# Mutating a minibinder against a Pleurocapsales chemotaxis protein

The target was a chemotaxis signal transduction protein from Pleurocapsales, possibly a single domain of it: MQAKPTISQFLSFSLTAQLQAMLPTEDLGEIIKIDPSQIVPIFDLLPSIMGVYNHRGDVLWVVDLALLLELEPLYKQNYYNSHNVLLIKKQNKILGLAVRQVGQLVLCKKGQIHHSAIKETTSKLSLCLMGEKSNPQGNTILALDGDQIVQLLTQI

The starting design was a 78-residue minibinder: MSEEEAKEAKEALKTLRDSYENPDKSSEEIIEEIKKKFPGLDEDSPFFKALAAIAFLREQGVKNPDNAVEILLEIKSN

Predicted starting complex, target first:
Amino acid sequence: MQAKPTISQFLSFSLTAQLQAMLPTEDLGEIIKIDPSQIVPIFDLLPSIMGVYNHRGDVLWVVDLALLLELEPLYKQNYYNSHNVLLIKKQNKILGLAVRQVGQLVLCKKGQIHHSAIKETTSKLSLCLMGEKSNPQGNTILALDGDQIVQLLTQI
Amino acid sequence: MSEEEAKEAKEALKTLRDSYENPDKSSEEIIEEIKKKFPGLDEDSPFFKALAAIAFLREQGVKNPDNAVEILLEIKSN
């Protein structure tokens, strides 16, 4: 049996007010909302780590994804709201990626993602970038690589 | 961080993991046991604070710390 999809499915989300991104839904588990007061903070471990959270009996590391990518930190963007957290499953690890706002499912046909669309952003964003999707109106959504996000957090 | 400190951190995390579901110990007792067993670990360090946070979640019903321990060890090793 062989089926190769010509359409890939992503979930979009905002990293900042000006920057949209997406991750393959095959890399995602759940989308949850976390009250900041329920995160046990761990200061000074890594700048992007907000802390740990009890998710249904498992420990979840909660990471400010924008900050991990050297962008404007979430705490400067959405100070008082519950966090939208994408659970990412890669490399036998589960992480919570806190994002500004969850978007929509995005269906991408072959060729709609261009690998060298963004130049000279941040070095960490560049490492995680699979490419970007543009439309005729010029709106851009960055396709991120879940494996690179996990590696960025757990490796130098 | 020295190789000695890295080995000590690994053993402290193993101790936390091994004690995590012990009904006869509070999370504070587990933390104090780790302090006694590994006096070279700085209790004010981010690593120790992370270890304590994982232990504290035990009291909120967390049963399996493995994901957190593995990630913390990988962070510490870098």

The site centred on the target's strand residues Val52, Val59 and Trp61, with loop residues Val40, Ile42, Leu45 and Leu46 alongside. Its more polar features included Asn54, Asp58, Lys93 and exposed backbone at Gly57 and Ile94. The binder met this surface with helix 3, helix 4 and the loop between them. All structures and binding outcomes here were computed, not measured.

## Helix 4 and the binder's periphery

The first mutant put proline in place of the binder's Ala68, which lay against target Val59 and Trp61 and made a backbone hydrogen bond to Trp61. The predicted result was poorer binding. No reliable docking emerged. Proline lacks an amide hydrogen, so it may have broken that bond or distorted helix 4.

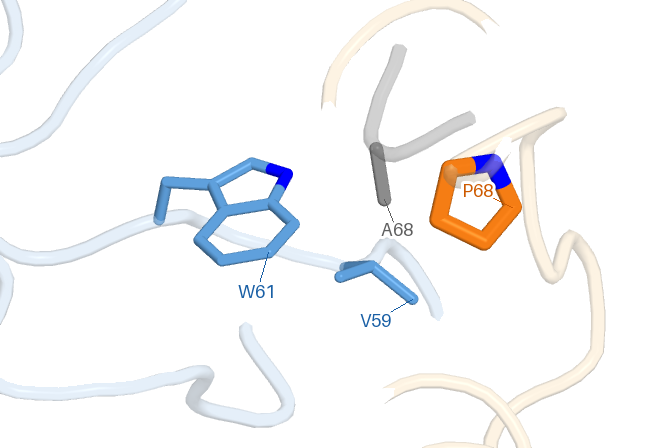
Proline in place of Ala68 near target Val59 and Trp61, with the old side chain gray, the new one orange and target residues blue. Dashes in these pictures mark polar contacts in a single prediction; some don't hold up in repeat predictions, and the text doesn't count them.

Next came serine in place of the binder's Lys63 and isoleucine in place of Asn67. Lys63 had bonded backbone to backbone with target Gly57, and Asn67 to the target backbone at Val59 and Ile94. Predicted binding was weaker than for the starting design. Ser63 kept its bond, but Ile67 only grazed target Asn92, Lys93 and Ile94. Losing the asparagine's hydrogen bonds was the likelier cause, though the mutations were not separated.

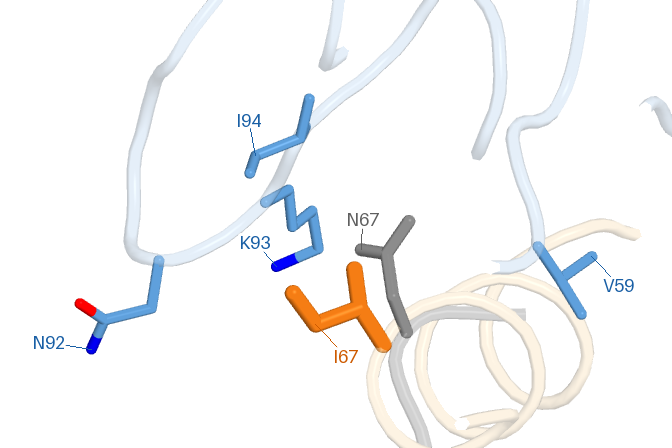
Isoleucine in place of Asn67, with target Val59, Asn92, Lys93 and Ile94.

Phenylalanine in place of the binder's Tyr20 was paired with leucine in place of Gly40. Tyr20, in helix 1, had brushed target Val59, while Gly40 sat in a loop clear of the target. The computed effect was stronger binding, and both mutations were carried forward in the best design so far. Neither new residue made a lasting target contact, so the contacts did not explain the gain or show which mutation mattered.

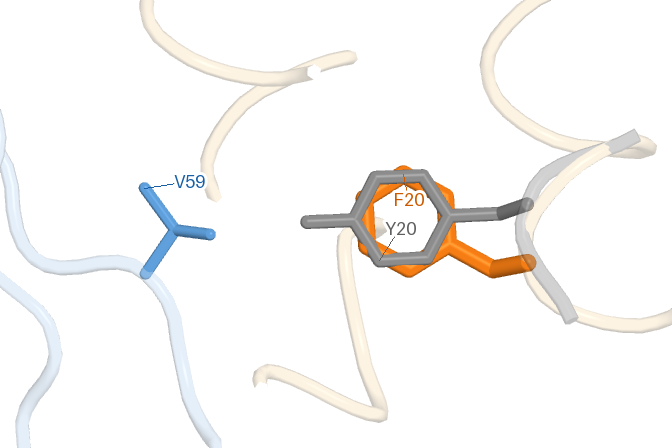
Phenylalanine in place of Tyr20, with target Val59.

Serine then went in place of the binder's terminal Asn78, which hydrogen-bonded to the backbone of target Thr154 and rested on Gln155. This mutant was expected to keep about the affinity of the best design so far, and was not retained. Ser78 made no lasting contact, suggesting that these interactions at the chain's end contributed little.

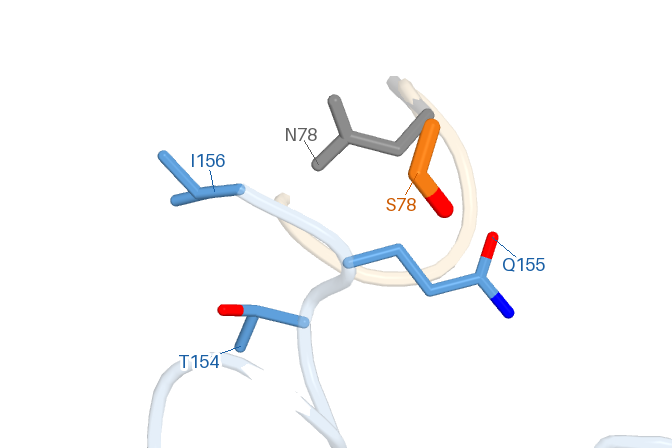
Serine in place of Asn78, with target Thr154, Gln155 and Ile156.

## The hydrophobic faces of helices 3 and 4

With tyrosine in place of the binder's Ala50, which sat against target Ile42, the modelled interaction weakened sharply. The binder found no dependable placement. A phenol ring probably could not fit where a methyl group had met the target.

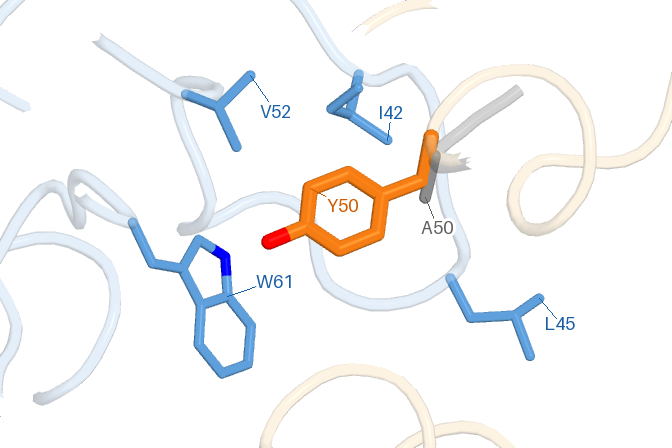
Tyrosine in place of Ala50, with target Ile42, Leu45, Val52 and Trp61.

The next mutant combined isoleucine in place of the binder's Pro46 with lysine in place of Leu72. Pro46 had rested on target Asp44 and Leu45, and Leu72 on target Leu45 and Trp61. The prediction was much poorer binding. The binder docked differently, with Ile46 against target Val52, Asn54 and Val59, and Lys72 just reaching target Asn92. A charge facing the hydrophobic patch plausibly disfavored the original arrangement, although the loss of proline may have contributed.

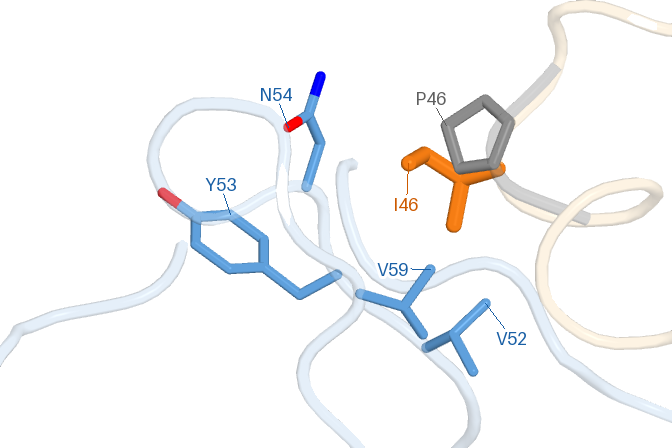
Isoleucine in place of Pro46, with the old binder laid onto the new pose and target Val52, Tyr53, Asn54 and Val59 drawn.

Valine in place of the binder's Ala68 came with leucine in place of Ile75, which had touched target Leu45 and Leu46. Ala68 still lay against target Val59 and Trp61. Computed binding fell below that of the best design so far. Val68 kept the backbone bond and also reached target Leu60, while Leu75 lost target Leu45. Either crowding at position 68 or looser packing at 75 could have been responsible.

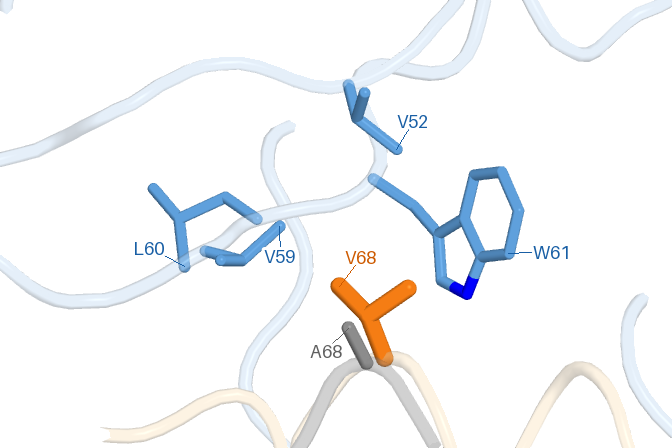
Valine in place of Ala68, with target Val52, Val59, Leu60 and Trp61.

Arginine in place of the binder's Ala53 was combined with isoleucine in place of Lys63. Ala53 had faced target Val40 and Ile42, and Lys63 had its backbone bond to target Gly57. The likely effect was far weaker predicted binding. No convincing complex formed in the model. A long, charged side chain against two aliphatic residues was the more obvious suspect, but the pairing left that unproven.

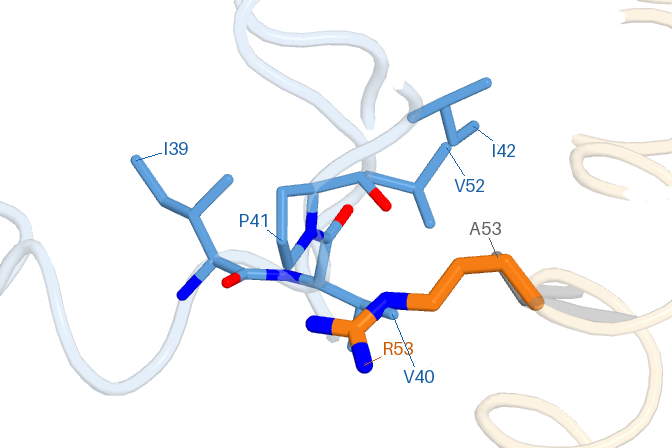
Arginine in place of Ala53, with the mutant laid onto the earlier design's pose beside target Ile39, Val40, Pro41, Ile42 and Val52.

## The start of helix 4 and the flanking positions

Leucine was tried alone in place of the binder's Asn67, which in the best design so far touched target Ile94 and hydrogen-bonded to its backbone. The mutant was predicted to lose affinity. Leu67 lay against target Lys93 and Ile94 but could not make the bond, and the binder's Asn78 lost its contacts, as it had with Ile67. Hydrophobic contact apparently could not substitute for the amide.

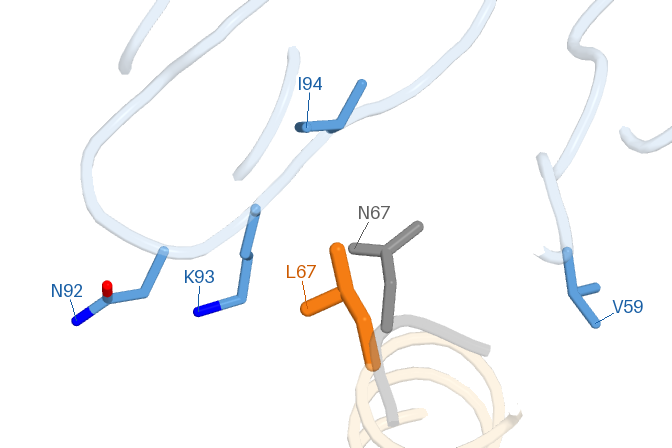
Leucine in place of Asn67, with target Val59, Asn92, Lys93 and Ile94.

Another mutant put aspartate in place of that same Asn67 and methionine in place of the binder's Gly61, a loop residue that skimmed target Gly57. The computed interaction weakened greatly, leaving no trustworthy docking. Aspartate has asparagine's shape but cannot donate a hydrogen bond to a backbone carbonyl, which fitted the other results at position 67. Methionine may also have strained a turn that needed glycine.

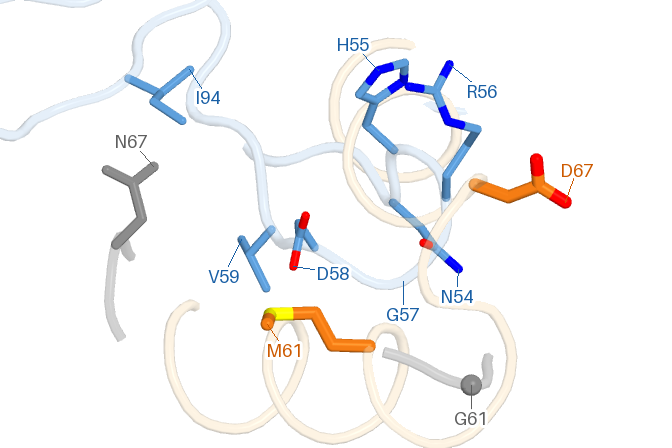
Aspartate in place of Asn67 and methionine in place of Gly61, with the mutant laid onto the earlier design's pose near target Asn54, Gly57, Asp58, Val59 and Ile94.

Glutamate in place of the binder's Pro46, next to target Asp44 and Leu45, was paired with asparagine in place of Glu70, which had no regular target partner. The modelled outcome was much poorer binding. Glu46 touched the same residues and Asn70 stayed clear, so the contacts offered little explanation. An acid beside Asp44 may have been unfavorable, or proline may have shaped helix 3, which would also fit the Ile46 mutant.

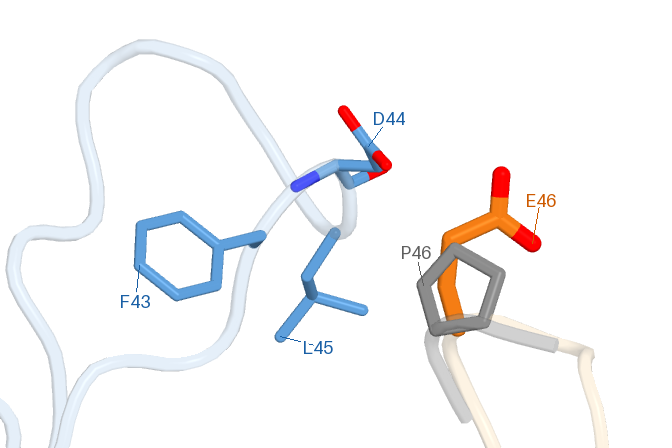
Glutamate in place of Pro46, with target Phe43, Asp44 and Leu45.

## Around target Trp61, Val52 and Lys93

Phenylalanine went in place of the binder's Leu72, which bridged target Leu45 and Trp61. Predicted binding strength was lower than for the best design so far. Phe72 touched only Trp61, and the binder's Ala68 lost its packing against that ring. The position seemed to need leucine's shape as well as its hydrophobicity.

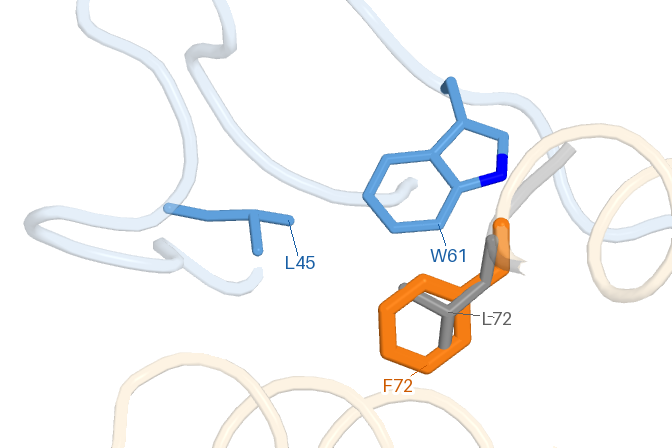
Phenylalanine in place of Leu72, with target Leu45 and Trp61.

Valine was then put in place of the binder's Leu57, which spanned target Val40, Val52, Tyr53 and Val59. The expected effect was weaker binding. Val57 kept Val40 and Val59 but lost Val52 and Tyr53, presumably because it was too short to fill the hollow.

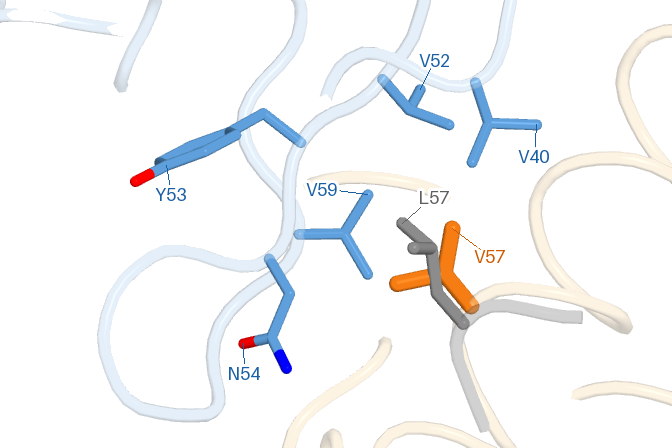
Valine in place of Leu57, with target Val40, Val52, Tyr53, Asn54 and Val59.

Aspartate in place of the binder's Asn64 came with methionine in place of Glu74. Asn64 had a backbone bond to target Gly57, while Glu74 formed a salt bridge with target Lys93 and touched Thr154. The mutant lost affinity in the prediction. Asp64 sat close to the target's like-charged Asp58, and Met74 touched its old partners without the salt bridge. Either electrostatic change could have accounted for the loss.

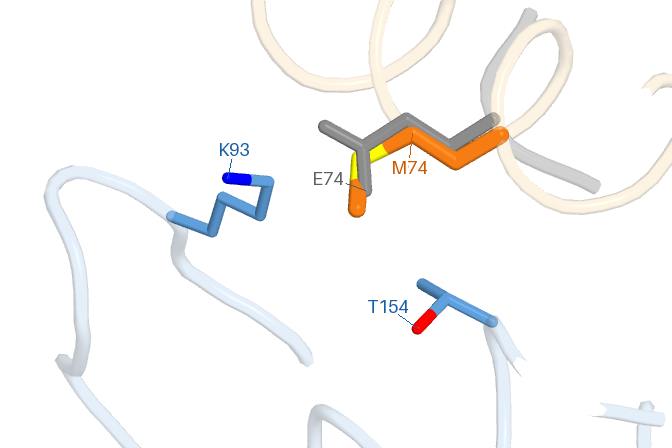
Methionine in place of Glu74, with target Lys93 and Thr154.

Lysine went in place of the binder's Leu57, in its hollow by target Val52 and Val59, along with arginine in place of the non-contacting Glu70. The modelled interaction weakened severely. No credible docking remained. Burying a charge at position 57 was the probable cause, though Arg70 was not tested separately.

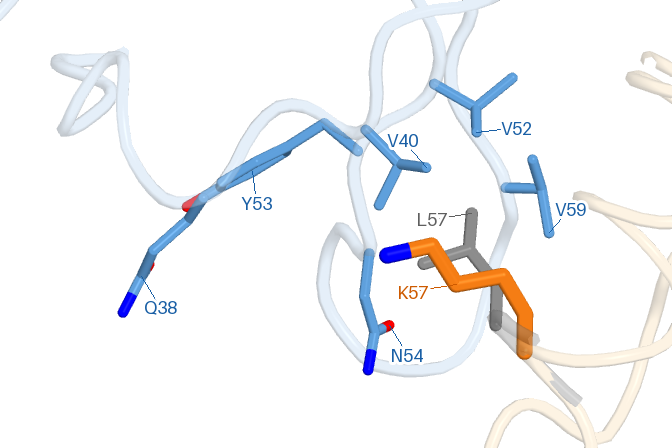
Lysine in place of Leu57, with target Gln38, Val40, Val52, Tyr53, Asn54 and Val59.

## Positions facing target Ile42, Val59 and Asn54

Glycine was put in place of the binder's Ala53, whose methyl group met target Val40 and Ile42. The prediction was improved binding, and this became the best design so far. Gly53 only lightly touched target Val40, Ile42 and Val52, but the binder's Ile54 now reached target Val59. Removing the methyl may have let helix 3 settle closer, consistent with the result for arginine here.

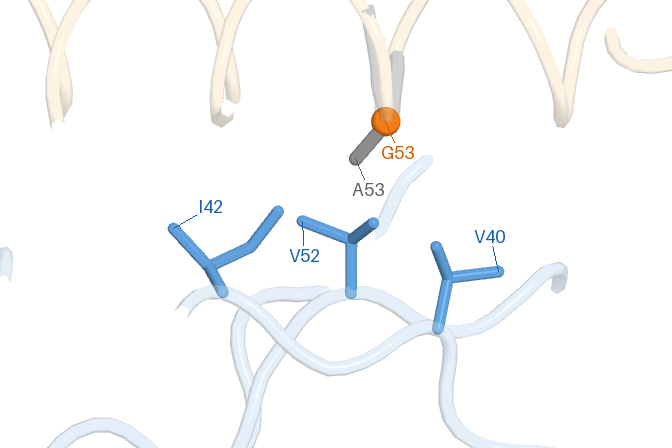
Glycine in place of Ala53, with target Val40, Ile42 and Val52.

Leucine in place of the binder's Ala68, against target Val59 and Trp61, was combined with methionine in place of Ile75, against target Leu45 and Leu46. Computed binding was weaker than for the best design so far. Leu68 added contacts with target Val52 and Leu60, but Met75 left both leucines for target Thr154, and the binder's Ala50, Ile54 and Phe56 lost their packing. Bulk at position 68 may have propped helix 3 away, although Met75 could share the blame.

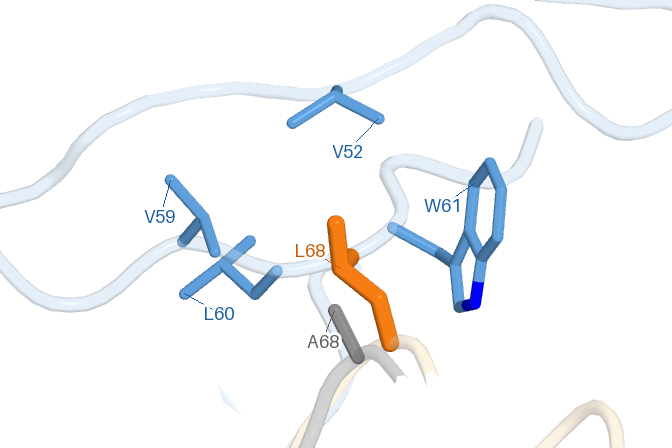
Leucine in place of Ala68, with target Val52, Val59, Leu60 and Trp61.

Alanine went in place of the binder's Val62, a loop residue touching target Asn54, Gly57, Asp58 and Val59. The predicted effect was far stronger binding, and the mutation was kept. Ala62 retained only Asn54, but the binder's Asn64 now lay against target Asp58 and hydrogen-bonded to it, with backbone bonds to target Gly57 and Val59. The smaller side chain probably let the loop fit more closely along the target's backbone.

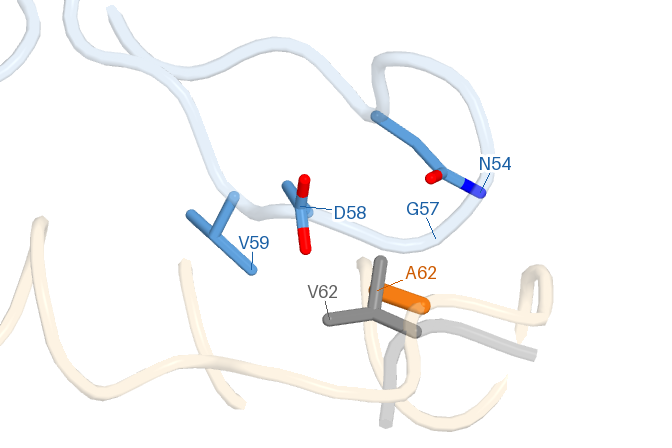
Alanine in place of Val62, with target Asn54, Gly57, Asp58 and Val59.

## What this target wants from a binder

The best design overall carried Phe20, Leu40, Gly53 and Ala62. It was predicted to bind far better than the starting design, with a confidently modelled interface.

Its sequence was: MSEEEAKEAKEALKTLRDSFENPDKSSEEIIEEIKKKFPLLDEDSPFFKALAGIAFLREQGAKNPDNAVEILLEIKSN

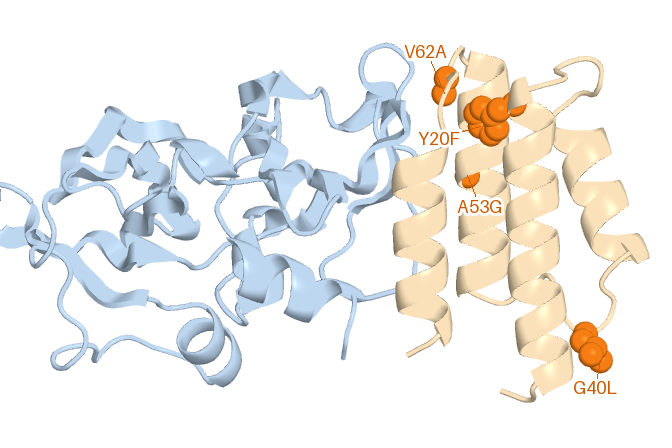
The whole final complex, with the target pale blue, the binder pale orange and side chains that differ from the start as orange spheres.

The predictions favored aliphatic side chains of the right reach over the target's hydrophobic patch: the binder's Leu57 against target Val40, Val52, Tyr53 and Val59, and its Leu72 across target Leu45 and Trp61. Ile75 against target Leu45 and Leu46, and Pro46 beside target Asp44, also seemed worth keeping, though they were changed only in double mutants.

Where the binder's backbone came close, small residues were preferred: alanine at 50, 62 and 68, and glycine at 53. Polar anchors completed the interface, with the binder's Asn67 bonded to the backbone of target Ile94, its loop at 63 and 64 bonded to the target's backbone, and its Glu74 paired with target Lys93. The binder's Asn78 appeared dispensable, and the benefit of the Phe20 and Leu40 pair remained unexplained.

The predictions argued against bulk at the close-approach positions, proline at 68, charges facing the hydrophobic patch and, more tentatively, acids beside target Asp44 or Asp58. Touching more of the target was no guarantee of tighter modelled binding, and the largest predicted gain came from trimming a side chain.